Interviewer: A phenylalanine stands out in a loop of our target, a membrane lipoprotein. The target sequence is: MFKRLILFLSICMLLSGCGHEEGDLFILKETTQGSDTIDSYQAAIKEAKTDGTFDVDGDYINTLFKGDTVMYIKEDKNKGYTQVQMMDGLDEDTKWWIPSDIFEKVIKKK

The starting binder is this nanobody: QVQLQESGGGLVQPGGSLRLSCAASGRTEGIDSMSWFRQAPGKEREFVAVAQVLGNMTFYADSVQGRFTVSRDDAKNTVYLQMNSLKPEDTAVYYCAIRIRLPSGEFETYWGQGTQVTVSS

The predicted pose of the binder on its target:
Amino acid sequence: MFKRLILFLSICMLLSGCGHEEGDLFILKETTQGSDTIDSYQAAIKEAKTDGTFDVDGDYINTLFKGDTVMYIKEDKNKGYTQVQMMDGLDEDTKWWIPSDIFEKVIKKK
Amino acid sequence: QVQLQESGGGLVQPGGSLRLSCAASGRTEGIDSMSWFRQAPGKEREFVAVAQVLGNMTFYADSVQGRFTVSRDDAKNTVYLQMNSLKPEDTAVYYCAIRIRLPSGEFETYWGQGTQVTVSS
């Protein structure tokens, strides 16, 4: 156990930019939106492309504010979405999906 | 109570570029989004692009994706539409629209008068 943990940490440091693990903490450096499900986010994008509205005040789409701490939960690599848990703010302990490319742009390590 | 001043339309050859501007003045507190629509003769007005204030997000109609860029200057309450690689099918009257969240929590949309864009050889 201890020997494998040391080797794992060494490999990640060498390779730089290893993938994220559940429990990793980040701070949002930009405000963004997250959804209860991937389908909800995709539907909101489709609606925005049709009528110019990306509505954030529904039960399905939420605003995640600059400065909030989020915990990485998992990634759906096939759909390209990342799930996070809010660690502070009014939405503490809720989970939200963000497009993975947006997530990588708006985070910094805590 | 919101006034929109559009500019930048004109005649351009296919493949050319134009930049539209729309400045908002008056009671502009609570702007939620700034967008562009267009209407060709005999057609219904259609969405072109939107700049959402919250999250600084942009969205485009599929027909203009990759060719048009919407942007905002918040200090001037102005939205821009950079139109590149223009095609004859882009010919239309272009309208800016600004959505404002009212103190009541409801939204209200204000429209500009429109500016003509003509793409023709």

How does it sit?

Designer: With each chain numbered sequentially, that residue is target Phe54, touched by the binder's CDR2 residues Gln52, Met57 and Phe59. The binder's framework meets the helix around target Lys49, and CDR3 Arg99 pairs with target Asp55. All structures and binding effects here are computed, not measured. Each variant changes the baseline, the best binder so far.

Interviewer: Would Gly55Pro + Met57Leu be expected to outcompete the starting binder?

Designer: Yes, plausibly, and it becomes the baseline. In CDR2, Gly55 only grazes the target, whereas Pro55 rests against target Gln33 and Phe54. Residue 57 leaves those two for target Ile102. Proline may stiffen the loop while adding nonpolar surface, but this pair cannot separate the contributions.

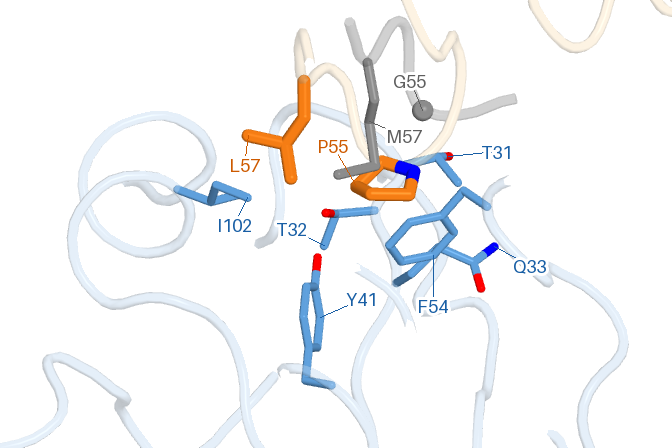
Gly55Pro + Met57Leu near target Gln33, Phe54 and Ile102, with old side chains gray, new ones orange and target residues blue. Here and below, any dashes link polar atoms that lie close in one sampled model; only those that persist from model to model count as bonds in the text.

Interviewer: How does Gln52Met compare in predicted affinity?

Designer: It falls short. Methionine still lies against target Phe54, but binder Arg99 loses its hydrogen bond to that residue's backbone, and contacts with target Lys49 and Val56 lapse. Glutamine's polar tip may help organise this part of the interface.

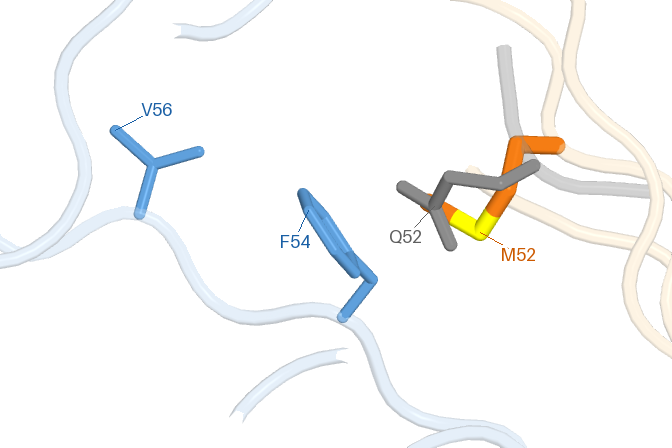
Gln52Met beside target Phe54 and Val56.

Interviewer: Is Leu54Ser tolerated without loss of predicted affinity?

Designer: Yes, predicted affinity even improves greatly, so serine stays. This CDR2 leucine merely leans on target Thr31, while serine hydrogen-bonds to the Thr31 backbone and to target Gln33. A small hydroxyl appears to suit this polar edge, even though binder Asp62 loses its salt bridge to target Lys49.

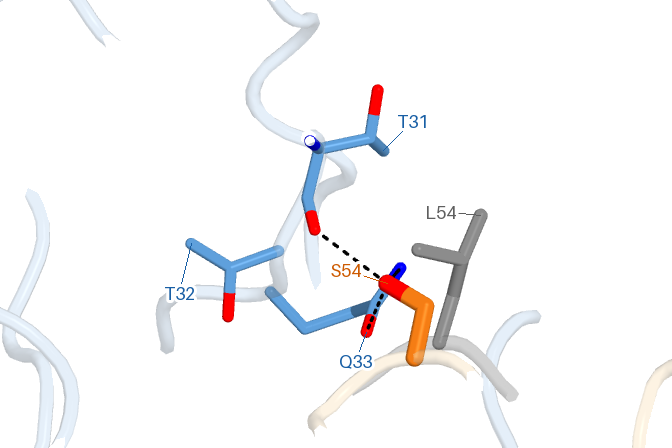
Leu54Ser beside target Thr31, Thr32 and Gln33.

Interviewer: Is modelled binding better after Arg101Tyr + Phe107Arg, or not?

Designer: It's far worse, with no reliable placement of the binder. In the baseline's CDR3, Arg101 forms a salt bridge with target Asp57 and Phe107 covers target Val56. Removing the charge from one and adding it to the other probably mismatches both, though either could be responsible.

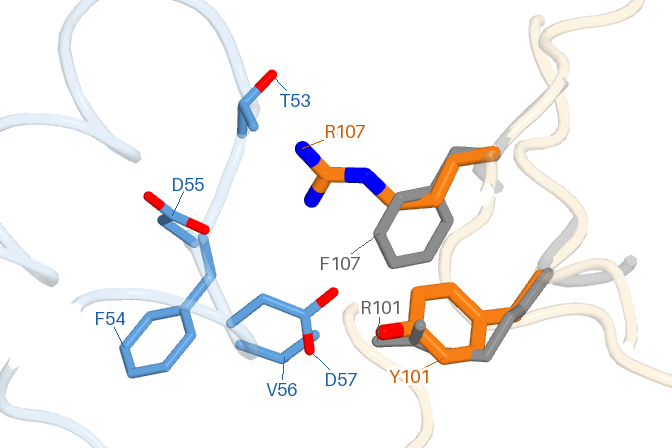
Arg101Tyr + Phe107Arg laid onto the earlier pose, near target Asp55, Val56 and Asp57.

Interviewer: Would Asp32Ile + Pro55Gly strengthen the predicted grip?

Designer: No, it weakens sharply, and the binding position becomes uncertain. Asp32 in CDR1 only brushes target Val56, while Pro55 supplies packing against target Gln33 and Phe54. A floppier CDR2 could be the cause, but the isoleucine may contribute too.

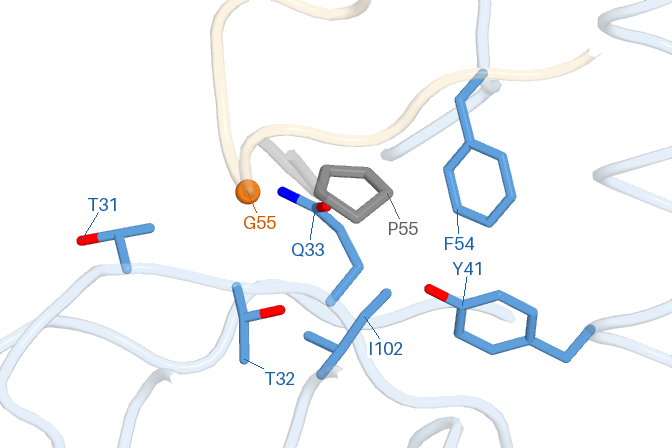
Pro55Gly near target Gln33 and Phe54.

Interviewer: Summarise the computed consequence of Pro55Gly + Leu57Arg.

Designer: Greatly reduced binding in the prediction, again without a settled pose. Besides removing the proline ring, this puts a charge where leucine meets the nonpolar target Ile102. Both changes could be costly.

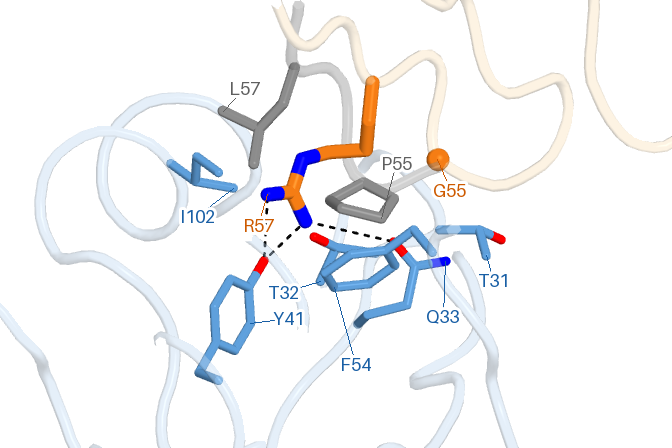
Pro55Gly + Leu57Arg near target Gln33, Phe54 and Ile102.

Interviewer: Should we expect Phe59Leu to outcompete the baseline?

Designer: Yes, plausibly, and it is carried forward. Phenylalanine spans target Ile45, Ala48, Lys49 and Phe54, whereas leucine touches just Ile45 and Lys49. Meanwhile binder Phe37 reaches target Asp51, and the salt bridge from binder Asp62 returns. The smaller side chain may let the framework settle better against the helix.

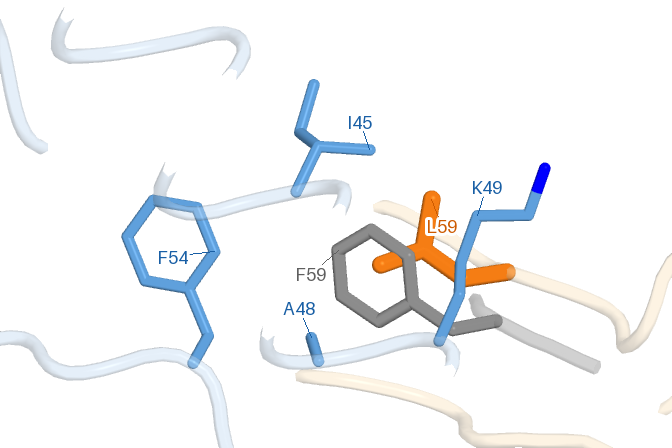
Phe59Leu beside target Ile45, Ala48, Lys49 and Phe54.

Interviewer: Where does Leu57Met stand in predicted affinity?

Designer: It matches the baseline closely, and leucine stays. Methionine trades target Ile102 for target Phe54, one nonpolar contact for another. That suggests proline supplied the gain from Gly55Pro + Met57Leu, although the surrounding sequence has since changed.

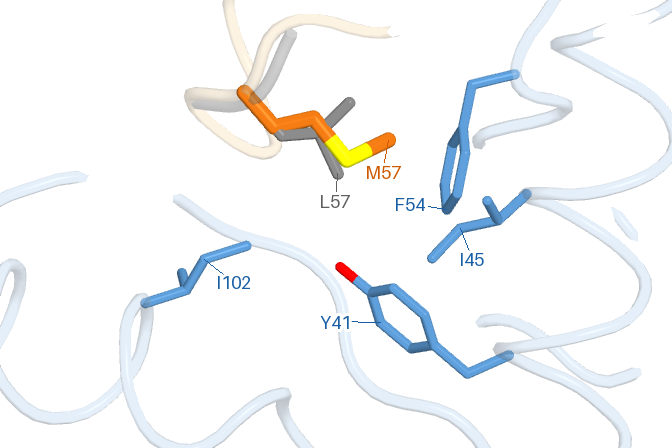
Leu57Met among target Ile45, Phe54 and Ile102.

Interviewer: Does predicted affinity survive Ser33Gln?

Designer: No, it drops. This CDR1 serine sits at the fringe of target Gly52, and glutamine extends toward target Thr53 and Phe54 without engaging them firmly. The contacts don't explain the loss, though space may be tight.

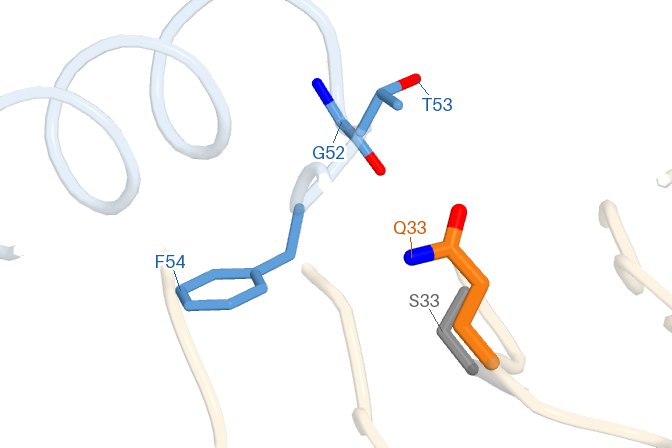
Ser33Gln beside target Gly52, Thr53 and Phe54.

Interviewer: Is computed binding better after Leu59Ser?

Designer: No, it's much worse, and no dependable pose emerges. Serine is probably too short and polar to replace leucine's packing against target Ile45 and Lys49.

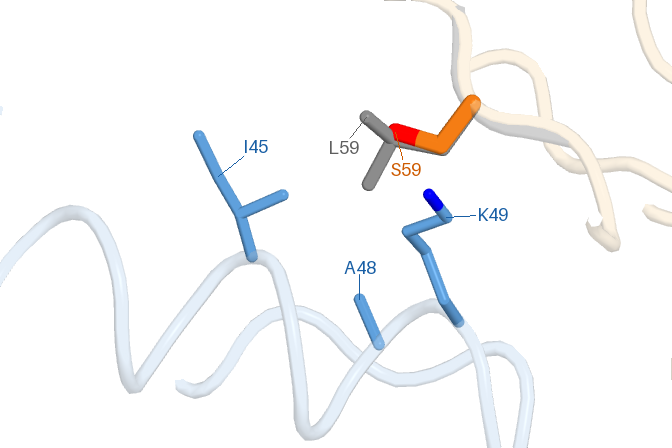
Leu59Ser laid onto the earlier pose, beside target Ile45, Ala48 and Lys49.

Interviewer: Would Ser33Trp tighten the modelled hold on the target?

Designer: No, it loosens it greatly. Tryptophan does press on target Gly52 and hydrogen-bond to target Thr53. However, CDR3 loses the Arg99 hydrogen bond, the Arg101 salt bridge and the Phe107 packing. Together with the glutamine result, this suggests that bulk here disturbs the fit.

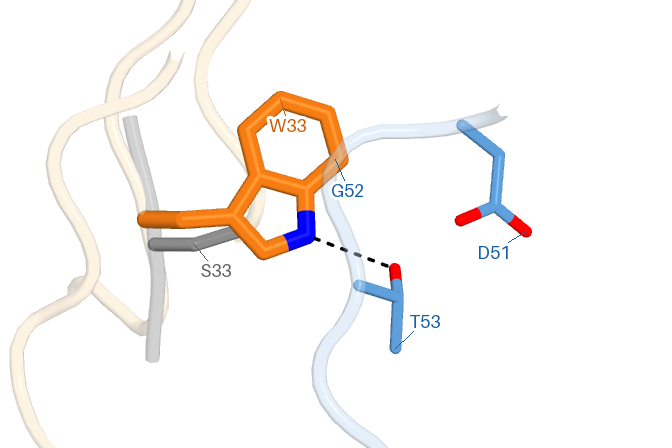
Ser33Trp beside target Asp51, Gly52 and Thr53.

Interviewer: What is the predicted effect of Thr58Pro?

Designer: Much reduced binding is predicted, although neither residue keeps in contact with the target. Binder Pro55 comes off target Gln33, and binder Arg101 loses target Asp57, despite some new contacts elsewhere. Proline lacks a backbone NH and restricts the chain, so it may distort the end of CDR2.

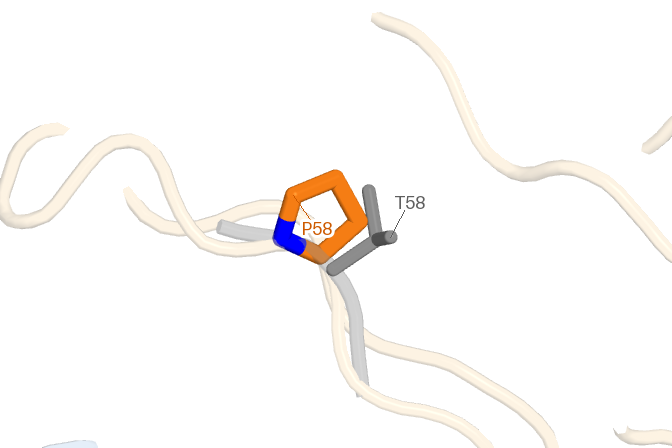
Thr58Pro, with no target residue close enough to be drawn.

Interviewer: Might Asp32Glu + Phe107Trp outcompete the baseline in the prediction?

Designer: Yes, plausibly, and both are kept. Glu32 skims target Val56 as aspartate does, and Trp107 gives up packing on Val56 for a glancing contact with target Asp57. Elsewhere, binder Ser33 now hydrogen-bonds to target Thr53 and binder Ser35 meets target Gly52, while the Asp62 salt bridge goes. The benefit looks indirect and cannot be assigned to either substitution.

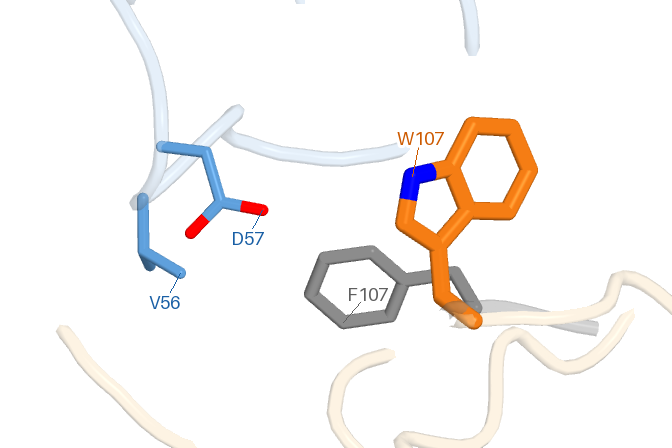
Phe107Trp beside target Val56 and Asp57.

Interviewer: How does the expected affinity of Ser54Asn + Leu57Lys compare?

Designer: It falls far short, and the binder shifts. Asparagine keeps neither of serine's bonds to target Thr31 and Gln33. Lysine leaves target Ile102 for Phe54, Asp55 and the Ile61 backbone, while binder Ser33 and Ser35 lose their packing. Its new salt bridge apparently cannot compensate, though either substitution might drive the shift.

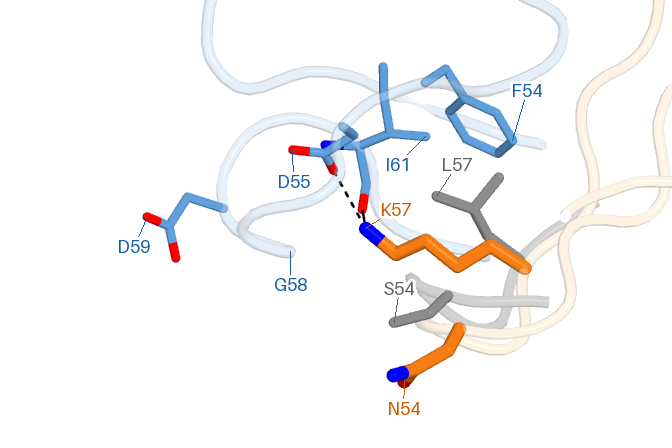
Ser54Asn + Leu57Lys near target Phe54, Asp55 and Ile61, with the old binder laid onto the new pose.

Interviewer: Is Pro55Gly + Leu59Phe tolerated in the prediction?

Designer: No, predicted affinity drops steeply and the pose moves. Glycine hardly reaches target Thr31 and Gln33, while phenylalanine spreads over target Ile45, Ala48 and Phe54. Binder Ser33 and Ser35 lose their hold on target Thr53 and Gly52.

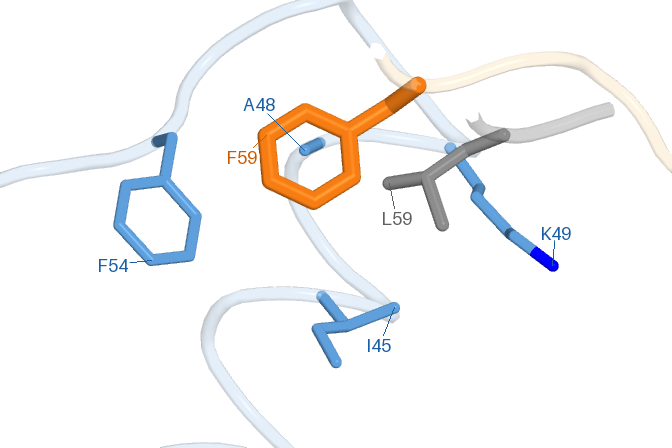
Leu59Phe beside target Ile45, Ala48, Lys49 and Phe54.

Interviewer: Is modelled binding better with Leu59Phe alone, or not?

Designer: It's far worse, so this substitution suffices for a large loss even with Pro55 present. The ring adds target Ala48 and Phe54 to leucine's contacts, yet the same binder serines disengage. It may prop the binder away from the target loop.

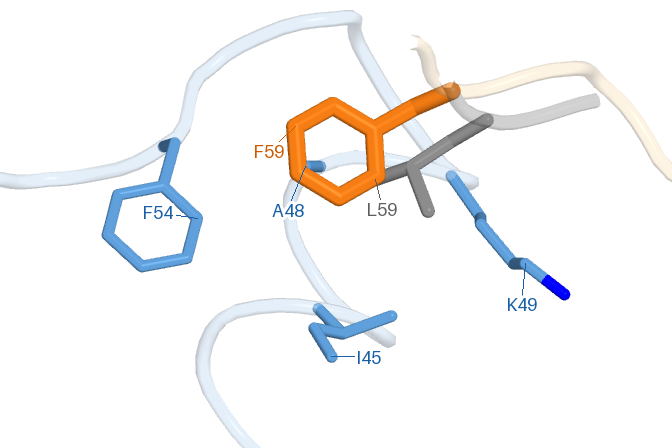
Leu59Phe near target Ile45, Ala48, Lys49 and Phe54.

Interviewer: Would Gln52Lys + Pro55Ala strengthen predicted binding?

Designer: No, it weakens greatly, leaving no trustworthy pose. In this baseline, Gln52 hydrogen-bonds to target Thr53 and the Phe54 backbone. Lysine cannot reproduce an amide's donor and acceptor pairing, and alanine lacks proline's ring, so both are suspect.

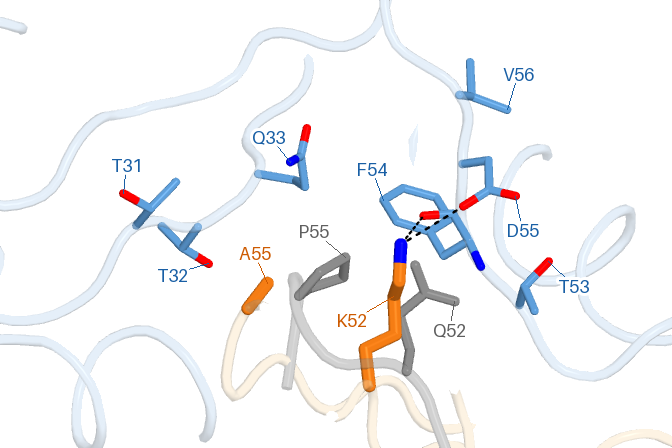
Gln52Lys + Pro55Ala near target Gln33, Thr53 and Phe54.

Interviewer: Which design comes out best overall?

Designer: The one carrying Asp32Glu + Leu54Ser + Gly55Pro + Met57Leu + Phe59Leu + Phe107Trp. It is predicted to bind far better than the start, with a confidently modelled interface. Its sequence is: QVQLQESGGGLVQPGGSLRLSCAASGRTEGIESMSWFRQAPGKEREFVAVAQVSPNLTLYADSVQGRFTVSRDDAKNTVYLQMNSLKPEDTAVYYCAIRIRLPSGEWETYWGQGTQVTVSS

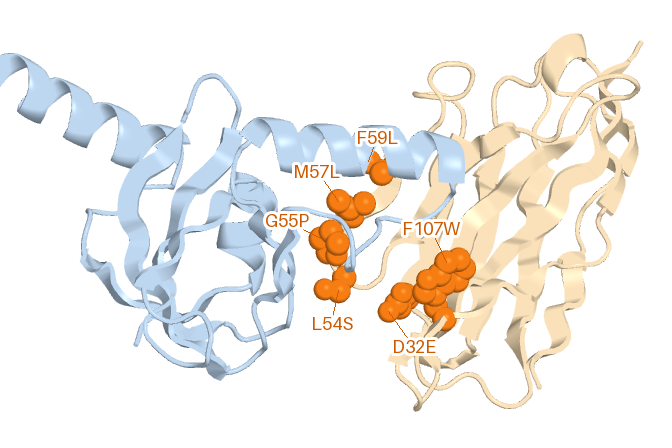
The final complex, target pale blue and binder pale orange, with side chains that differ from the start as orange spheres.

Interviewer: What does this target want from a binder?

Designer: The predictions favor a close fit around the target loop from Gly52 to Asp57. On the binder, that means small serines at 33 and 35, framework Phe37, Phe47 and Val50 against target Gly52, and a hydrogen-bonding glutamine at 52. Binder Arg99 and Arg101 complement target Asp55 and Asp57, though neither is varied alone.

In CDR2, they favor serine at 54 for the polar target Thr31 and Gln33, leucine or methionine at 57, and leucine at 59 against the helix. Proline at 55 looks useful, but is only ever changed alongside another substitution.

They disfavor bulk at binder position 33, methionine at 52, proline at 58, and either phenylalanine or serine at 59. Positive charges at 52, 57 or 107 are also suspect, on the evidence of paired substitutions only. Above all, they disfavor side chains that gain contacts locally while pulling the rest of the binder off the target loop.